# Designing a minibinder for a halobacterial winged helix-turn-helix protein

A tyrosine at the end of a helix, offering a broad aromatic ring to any partner, is the landmark of this binding site. It belongs to the target, a winged helix-turn-helix DNA-binding protein from Halobacteria, of which the sequence here may be a single domain.

Target sequence: MRQRADWMSYPADDTILELLRDYGNLTPSAIESLGGPSKSWAQNRLPVLARYGMVGRIHRGLYYISTLGVGYLDEHVDATELSERDEPLGPEDRPEFVYVTDNDE

Starting minibinder, 87 residues: MRRRRRRRRVSTITLDEDISEDELLDYLEELHIFALAARKEGVDARIVLRRGNRILLEYRDGVIHLKSRDIEDEVRLFFANVRIILE

Folding the sequences together gives this model.
Amino acid sequence: MRQRADWMSYPADDTILELLRDYGNLTPSAIESLGGPSKSWAQNRLPVLARYGMVGRIHRGLYYISTLGVGYLDEHVDATELSERDEPLGPEDRPEFVYVTDNDE
Amino acid sequence: MRRRRRRRRVSTITLDEDISEDELLDYLEELHIFALAARKEGVDARIVLRRGNRILLEYRDGVIHLKSRDIEDEVRLFFANVRIILE
């Protein structure tokens, strides 16, 4: 069972993280289109997830899942142990596999 | 059970020559959602993005064939989990 924190919203936050893990970088509109929370609700939740380091923002409205977010989904990270970040995760914190292209080999 | 030929959903978008960066990003989001919807439904998707008569990218068989380096960074923002071949 995942260890949720009081600041999280169930099931919205779990669904958002799962979609980001499964489909890559997403906007609130894309999250809704994939069957997740409404665009409006995702717009409200993504900044909260970012404040606790579970997602990062690449561009206005476009988010990725962090290694902490994946760890939470996989039950390796206890969300009650997370604190709000003073410095948000940036593009450089994005998981590496999403930057690889076959013709750069 | 034998599969028939895949059904294909096709989207072709032609950009104006003077498109803004924000407008380009809006179109790339739309195309990304198109590809995601096709993936979710288990159908093949083909995308052609043009500017005038020039093809800037094609998406087919789950792969981006990028023919213009000018939009590479923007394409990688949305299609981050998609293999990109530079042509």
């Amino acid at each position: 069972m995942r260890q949720r924190a009081d600041w999280m919203s169930y099931p919205a936050d779990d669904t958002i993280l799962e979609l980001l893990r499964d489909y890559g970088n997403l906007t609130p509109s894309a999250i809704e289109s994939l069957g997740g929370p409404s665009k409006s609700w995702a717009q409200n939740r993504l900044p909260v997830l970012a404040r606790y380091g579970m997602v990062g923002r690449i561009h206005r409205g476009l988010y990725y899942i962090s290694t902490l977010g994946v760890g939470y989904l996989d039950e390796h990270v206890d969300a009650t142990e997370l604190s709000e970040r003073d410095e948000p995760l940036g593009p450089e914190d994005r998981p590496e596999f999403v930057y690889v292209t076959d013709n750069d080999e | 059970m034998r599969r028939r030929r895949r059904r294909r959903r096709v989207s072709t978008i032609t950009l104006d020559e003077d498109i803004s960066e924000d407008e380009l990003l809006d179109y790339l989001e739309e195309l990304h959602i198109f590809a995601l919807a096709a993936r979710k439904e288990g159908v093949d998707a083909r995308i052609v993005l043009r500017r005038g008569n020039r093809i800037l990218l094609e998406y087919r068989d789950g792969v981006i064939h990028l023919k213009s380096r000018d939009i590479e960074d923007e394409v990688r923002l949305f299609f981050a989990n998609v293999r990109i071949i530079l042509e």

All structures and outcomes here are computed rather than measured, so read every effect on binding as a prediction. Each round makes a mutation in the parent sequence, meaning the best design so far.

## Round 1: L86I

Binder Leu86, in strand 5, only grazes target Asn103. Would L86I tighten or loosen the grip on the target?

Prediction: Neither, likely. Ile86 makes no lasting target contact, which suggests that side-chain shape matters little at this edge of the interface. The parent sequence stays as it is.

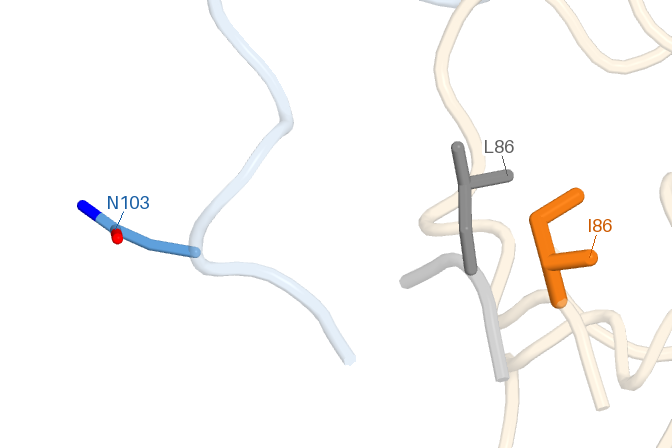
L86I near target Asn103, with the old side chain in gray, the new one in orange and the target residue in blue. The close-ups each come from a single predicted structure, whose polar contacts are dashed; only those that persist from model to model count as bonds in the text.

## Round 2: R83E

Binder Arg83, in a loop, rests against target Asp102 and forms a salt bridge with it. Does the R83E variant lose affinity for the target?

Prediction: No, affinity is expected to hold. Glu83 has no steady partner, while binder Asn81 gains a hydrogen bond to the backbone of target Tyr23. The salt bridge may be worth little, or the new bond may offset its loss. Arg83 stays.

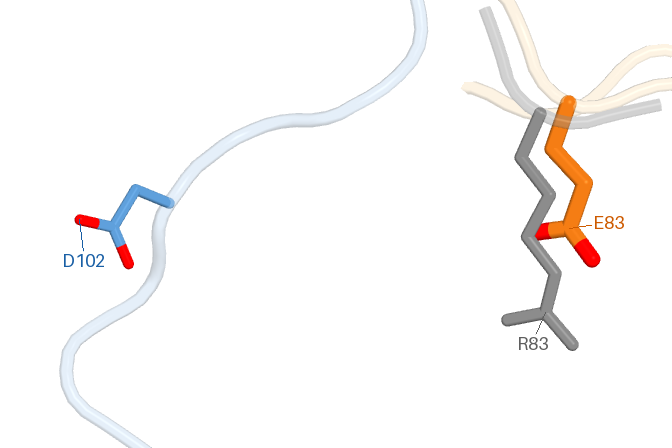
R83E beside target Asp102.

## Round 3: L36F

Binder Leu36, in helix 1, nestles against target Tyr23 and Leu34. Relative to the parent sequence, would L36F be expected to raise or lower binding?

Prediction: Lower it, most likely, and by a lot. The variant cannot be placed on the target with confidence, so its contacts are unknown. A rigid aromatic ring is plausibly too bulky for the space that leucine fills. Leu36 stays.

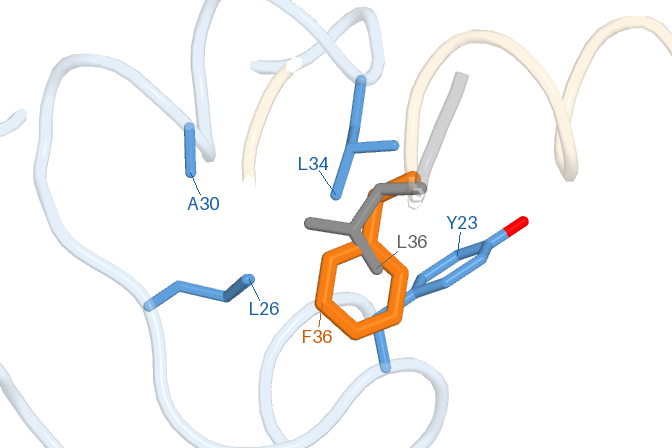
L36F among target Tyr23, Leu26, Ala30 and Leu34.

## Round 4: A80S

Binder Ala80 sits in a loop, in faint contact with target Asn25. Would A80S tighten or loosen the grip?

Prediction: Tighten it. Ser80 settles against target Asn25 and hydrogen-bonds to its backbone, and binder Asn81 now leans on target Tyr23. The added hydroxyl probably helps by satisfying an exposed backbone group while adding little bulk. A80S joins the parent sequence.

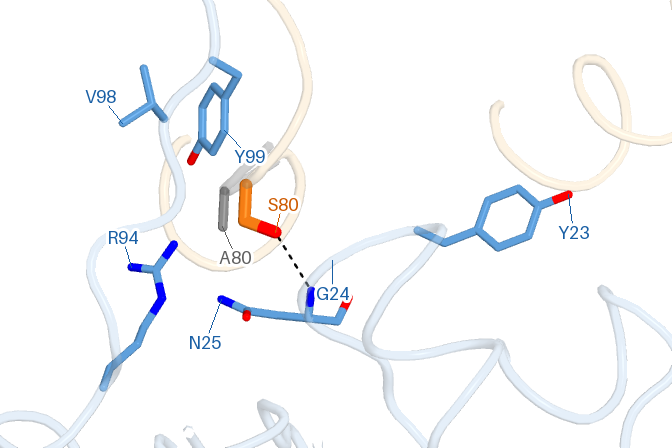
A80S with nearby target residues, including Tyr23, Gly24 and Asn25.

## Round 5: R83E

With Ser80 in place, binder loop residue Arg83 only brushes target Asp102. Does R83E cost affinity in this background?

Prediction: No, modeled affinity is preserved. Glu83 again finds no lasting contact. A charge reversal tolerated in both backgrounds suggests that this position contributes little. The mutation is not carried forward.

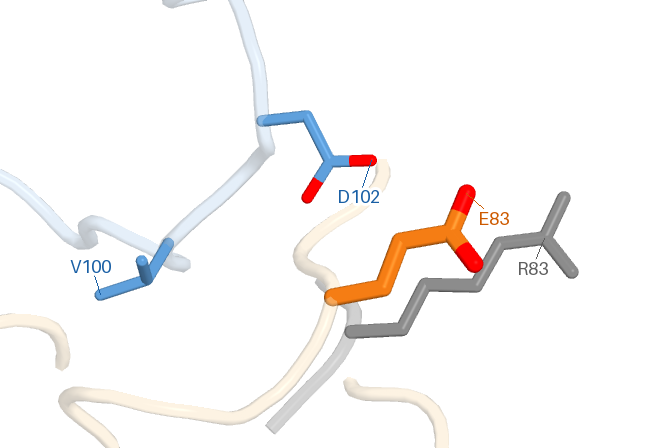
R83E near target Val100 and Asp102.

## Round 6: K40G

Binder Lys40, in helix 1, lies against target Leu34. Compared with the parent sequence, should K40G raise or lower binding?

Prediction: Lower it sharply, most likely. No reliable bound arrangement emerges. Glycine removes the hydrocarbon stretch that can cover target Leu34, and its flexibility tends to destabilize helices; either effect could explain the loss. Lys40 stays.

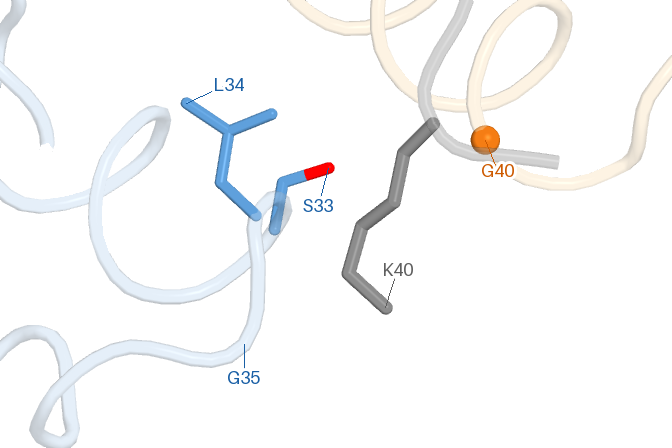
K40G beside target Ser33, Leu34 and Gly35.

## Round 7: S80P

Binder loop residue Ser80 touches target Asn25 and hydrogen-bonds to its backbone. Would S80P tighten or loosen the hold on the target?

Prediction: Loosen it greatly. The binder's placement becomes uncertain. Proline has neither a hydroxyl nor a backbone NH, and its ring restricts the chain. Since alanine also lacks the hydroxyl yet supports a modeled complex, a distorted or crowded loop is the likelier cause. Ser80 stays.

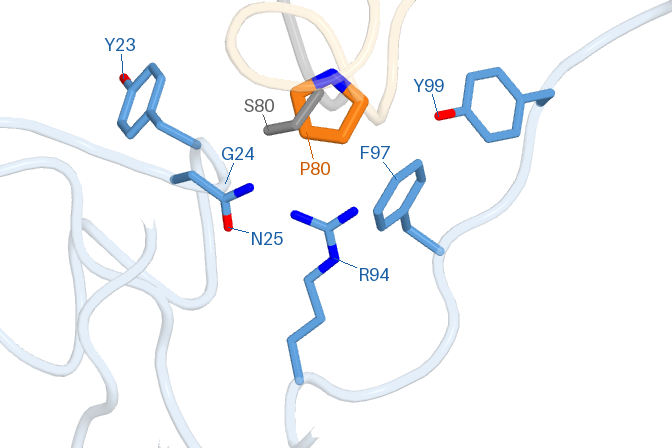
S80P with nearby target residues, including Tyr23, Gly24 and Asn25.

## Round 8: A37V

Binder Ala37, in helix 1, has no persistent contact with the target. Does the A37V variant lose affinity?

Prediction: No, it gains a great deal of computed affinity. Val37 reaches target Ser33, and binder Arg39 adds a hydrogen bond to the backbone of target Asp22. Valine's extra carbons probably fill a gap that alanine leaves, seating the helix more snugly. A37V joins A80S in the parent sequence.

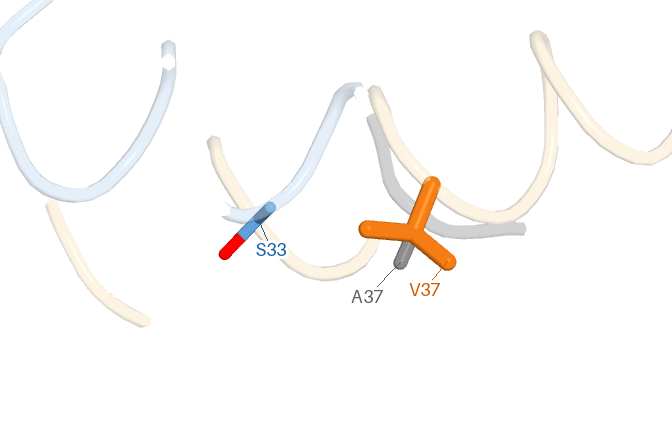
A37V beside target Ser33.

## Round 9: F78I

Binder Phe78, in helix 2, presses against target Leu62. Relative to the parent sequence, would F78I be expected to raise or lower binding?

Prediction: Lower it, most likely, by a wide margin. Ile78 only skims target Asn25 and Leu62, and binder Arg39 loses its bond to the backbone of target Asp22. Isoleucine is also hydrophobic, so the ring's reach and flat shape appear to matter. Phe78 stays.

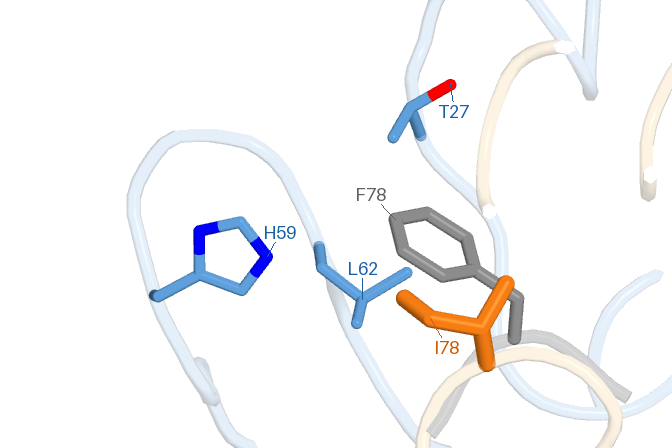
F78I among target Thr27, His59 and Leu62.

## Round 10: L57F

Binder Leu57, in strand 3, does not engage the target. Would L57F tighten or loosen the grip?

Prediction: Probably neither. Phe57 makes no steady contact either, and presumably lies too far from the target for its larger surface to help. The parent sequence keeps Leu57.

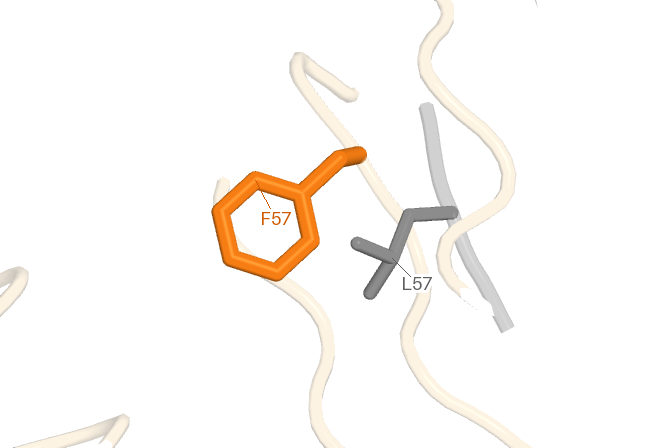
L57F, with no target residue close enough to be drawn.

## Round 11: L77D

Binder Leu77, in helix 2, hydrogen-bonds through its own backbone to target Asn25. Does the L77D variant lose affinity for the target?

Prediction: No, a large gain is expected. Asp77 keeps the backbone bond, contacts target Ile58 and forms a salt bridge with target Arg94. Its binder neighbor Phe78 now also meets target His59. The carboxylate likely takes advantage of a positive charge with which leucine cannot pair. L77D is carried forward with A37V and A80S.

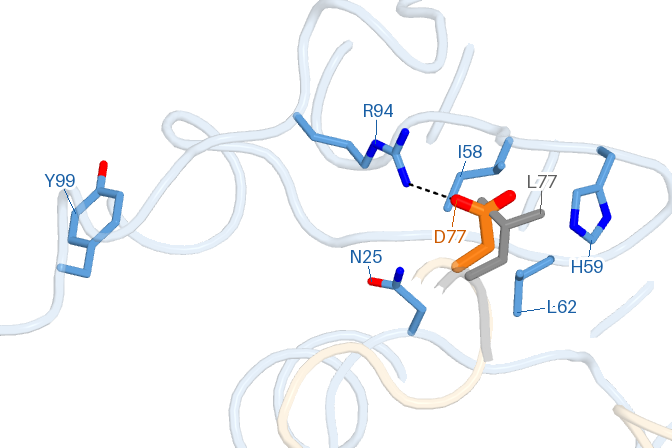
L77D among target Asn25, Ile58, His59, Leu62, Arg94 and Tyr99.

## Round 12: F78N

In helix 2, binder Phe78 now lies against both His59 and Leu62 of the target. Should F78N raise or lower binding relative to the parent sequence?

Prediction: Lower it, most likely. Asn78 makes only glancing contact with target Asn25, His59 and Leu62, and binder Leu36 loses touch with target Leu26. Polar asparagine, like nonpolar isoleucine, seems too small to cover the patch under the ring. Phe78 stays.

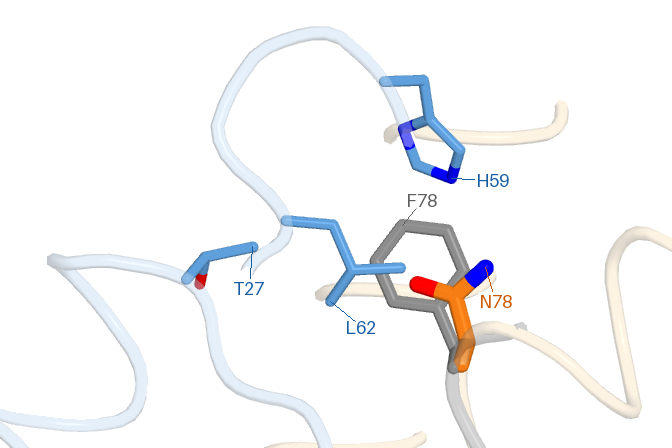
F78N among target Thr27, His59 and Leu62.

## Round 13: D22E

The binder's own Asp22, in helix 1, holds target Arg60 through a salt bridge and a hydrogen bond from the binder backbone. Would D22E tighten or loosen the grip?

Prediction: Neither, likely. Glu22 hardly meets target Arg60, while binder Ser80 gains a hydrogen bond to target Asn25. The lost pairing may be worth little, as is common for surface charges, or the new bond may compensate. The binder keeps Asp22.

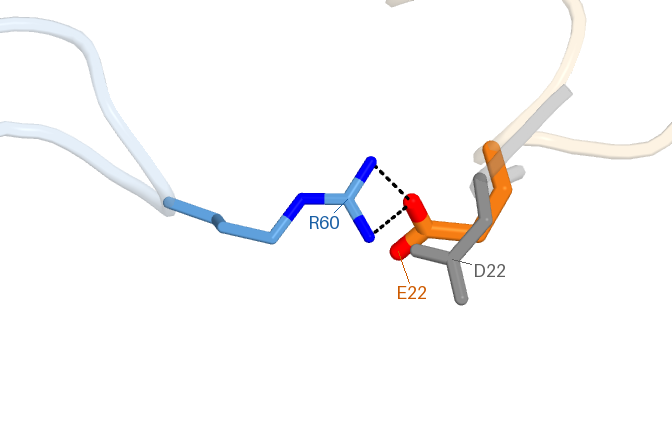
D22E beside target Arg60.

## Round 14: L36M

Binder Leu36, in helix 1, now fits against target Tyr23, Leu26 and Leu34. Does the L36M variant lose affinity?

Prediction: Yes, modeled affinity falls. Met36 keeps target Tyr23 and Leu34 but misses Leu26. Elsewhere, binder Asp77 trades its contact with target Ile58 for a hydrogen bond to target His59, binder Lys40 reaches target Tyr23, and binder Ser80 adds a hydrogen bond to target Asn25. Taken with L36F, the loss suggests that leucine's compact, branched shape suits this hydrophobic patch. Leu36 stays.

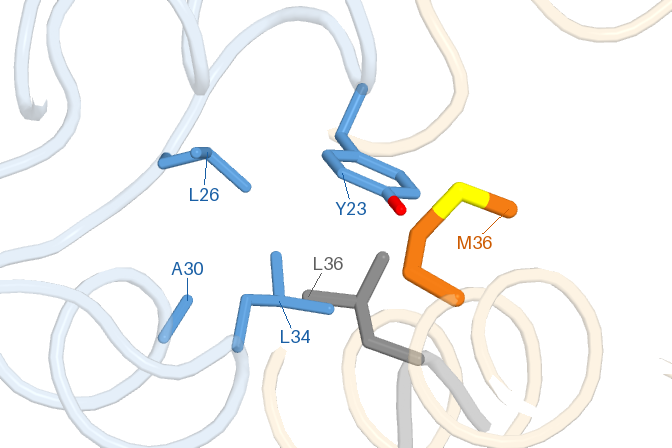
L36M among target Tyr23, Leu26, Ala30 and Leu34.

## Round 15: K40R

Binder Lys40 extends from helix 1 to rest on target Leu34. Relative to the parent sequence, would K40R be expected to raise or lower binding?

Prediction: Neither; it would likely leave binding unchanged. Arg40 contacts target Tyr23 and Leu34 and hydrogen-bonds to the backbones of target Ser33 and Leu34. The contacts do not explain why these additions bring no gain. Set beside K40G, the result suggests that a long, helix-friendly side chain is enough. Lys40 stays.

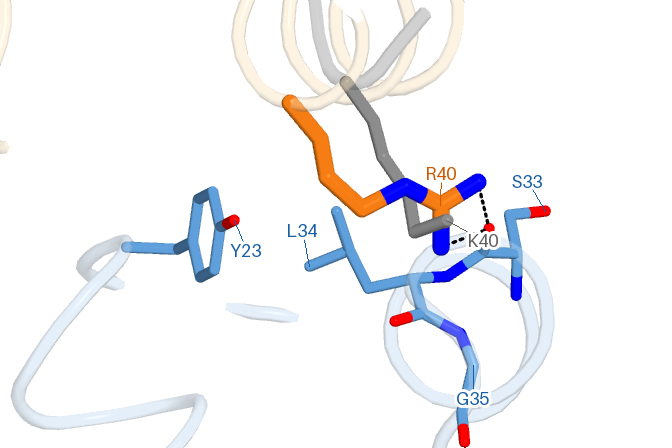
K40R near target Tyr23, Ser33, Leu34 and Gly35.

## Round 16: S11K

Binder Ser11, in strand 1, has no regular partner on the target. Would S11K tighten or loosen the grip?

Prediction: Most likely neither. Lys11 also stays clear of the target. Binder Ser80 gains a hydrogen bond to target Asn25, while binder Asp22 loses its salt bridge and backbone bond to target Arg60. As with D22E, that exchange appears to cost little. Ser11 stays.

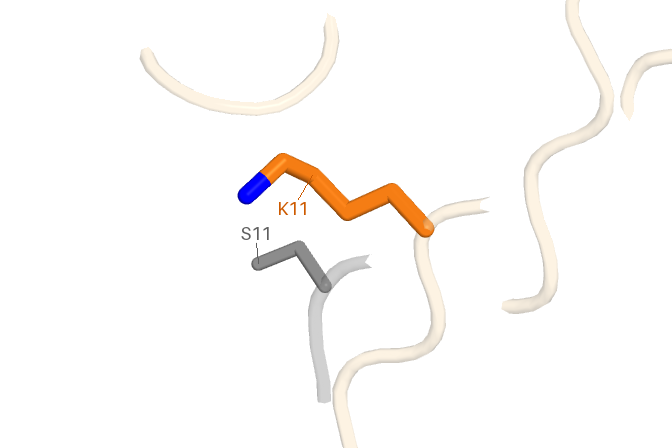
S11K, with no target residue near enough to be shown.

## Round 17: R39Y

Binder Arg39, in helix 1, lies along target Tyr23 and hydrogen-bonds to the backbone of target Asp22. Does the R39Y variant lose affinity?

Prediction: No, computed affinity is about the same. Tyr39 keeps the contact with target Tyr23 but lacks the hydrogen bond, and binder Leu36 slips off target Leu26. Contact between the two tyrosines may make up for these losses. Arg39 stays.

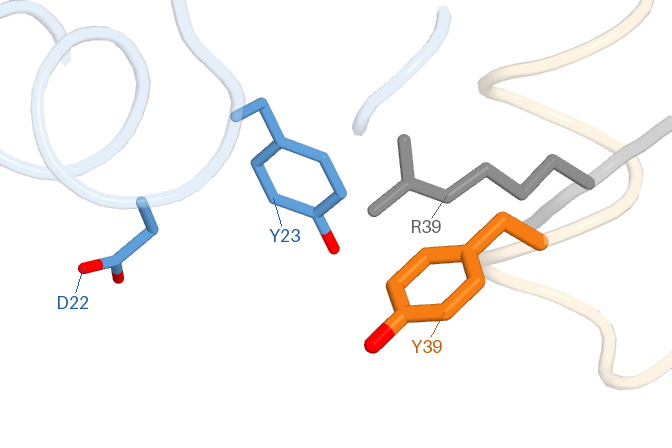
R39Y beside target Asp22 and Tyr23.

## Round 18: R8I

Binder Arg8, in strand 1, makes no sustained target contact. Compared with the parent sequence, should R8I raise or lower binding?

Prediction: Neither; little change is expected. Ile8 is likewise away from the interface, which probably explains why removing the charge has so little effect. Arg8 stays.

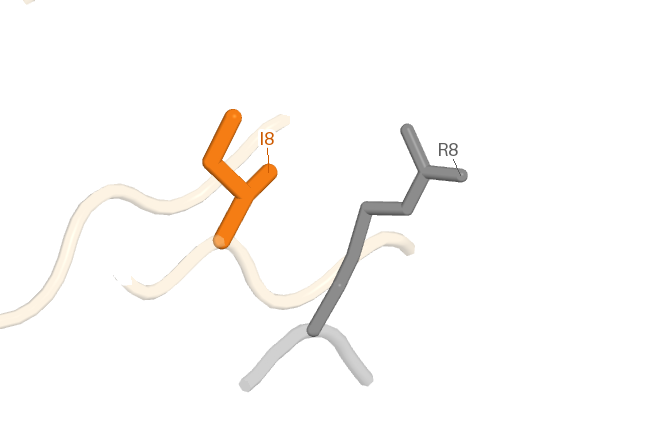
R8I, with no target residue within drawing range.

## The final design: A37V+L77D+A80S

The best design overall carries A37V+L77D+A80S. It is predicted to bind far better than the starting minibinder, and its interface is modeled with confidence.

Final sequence: MRRRRRRRRVSTITLDEDISEDELLDYLEELHIFALVARKEGVDARIVLRRGNRILLEYRDGVIHLKSRDIEDEVRDFFSNVRIILE

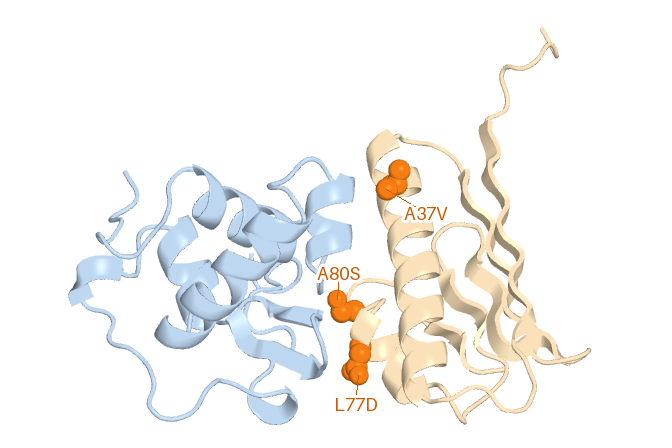
The whole final complex, with the target in pale blue, the binder in pale orange and the side chains of A37V+L77D+A80S as orange spheres.

## What this target wants from a binder

Along binder helix 1, the predictions favor closely fitted nonpolar side chains: leucine at position 36 against target Tyr23, Leu26 and Leu34, and valine at 37 against target Ser33. Position 40 accepts lysine or arginine over target Leu34, and position 39 accepts arginine or tyrosine beside target Tyr23. Binder Leu25, Asp26, Glu29 and Ile33 also line the interface, but no mutation tests them.

In binder helix 2 and the following loop, the predictions favor aspartate at 77 to pair with target Arg94, phenylalanine at 78 to cover target His59 and Leu62, and serine at 80 to hydrogen-bond to the backbone of target Asn25.

The mutations tried at binder positions 8, 11, 22, 57, 83 and 86 make little predicted difference, even where a salt bridge is lost. The predictions argue against phenylalanine or methionine at 36, glycine at 40, isoleucine or asparagine at 78, and proline at 80. They favor keeping the well-fitted Leu36 and Phe78 and giving the underused positions near them side chains that match the target's shape, charge and hydrogen-bonding groups.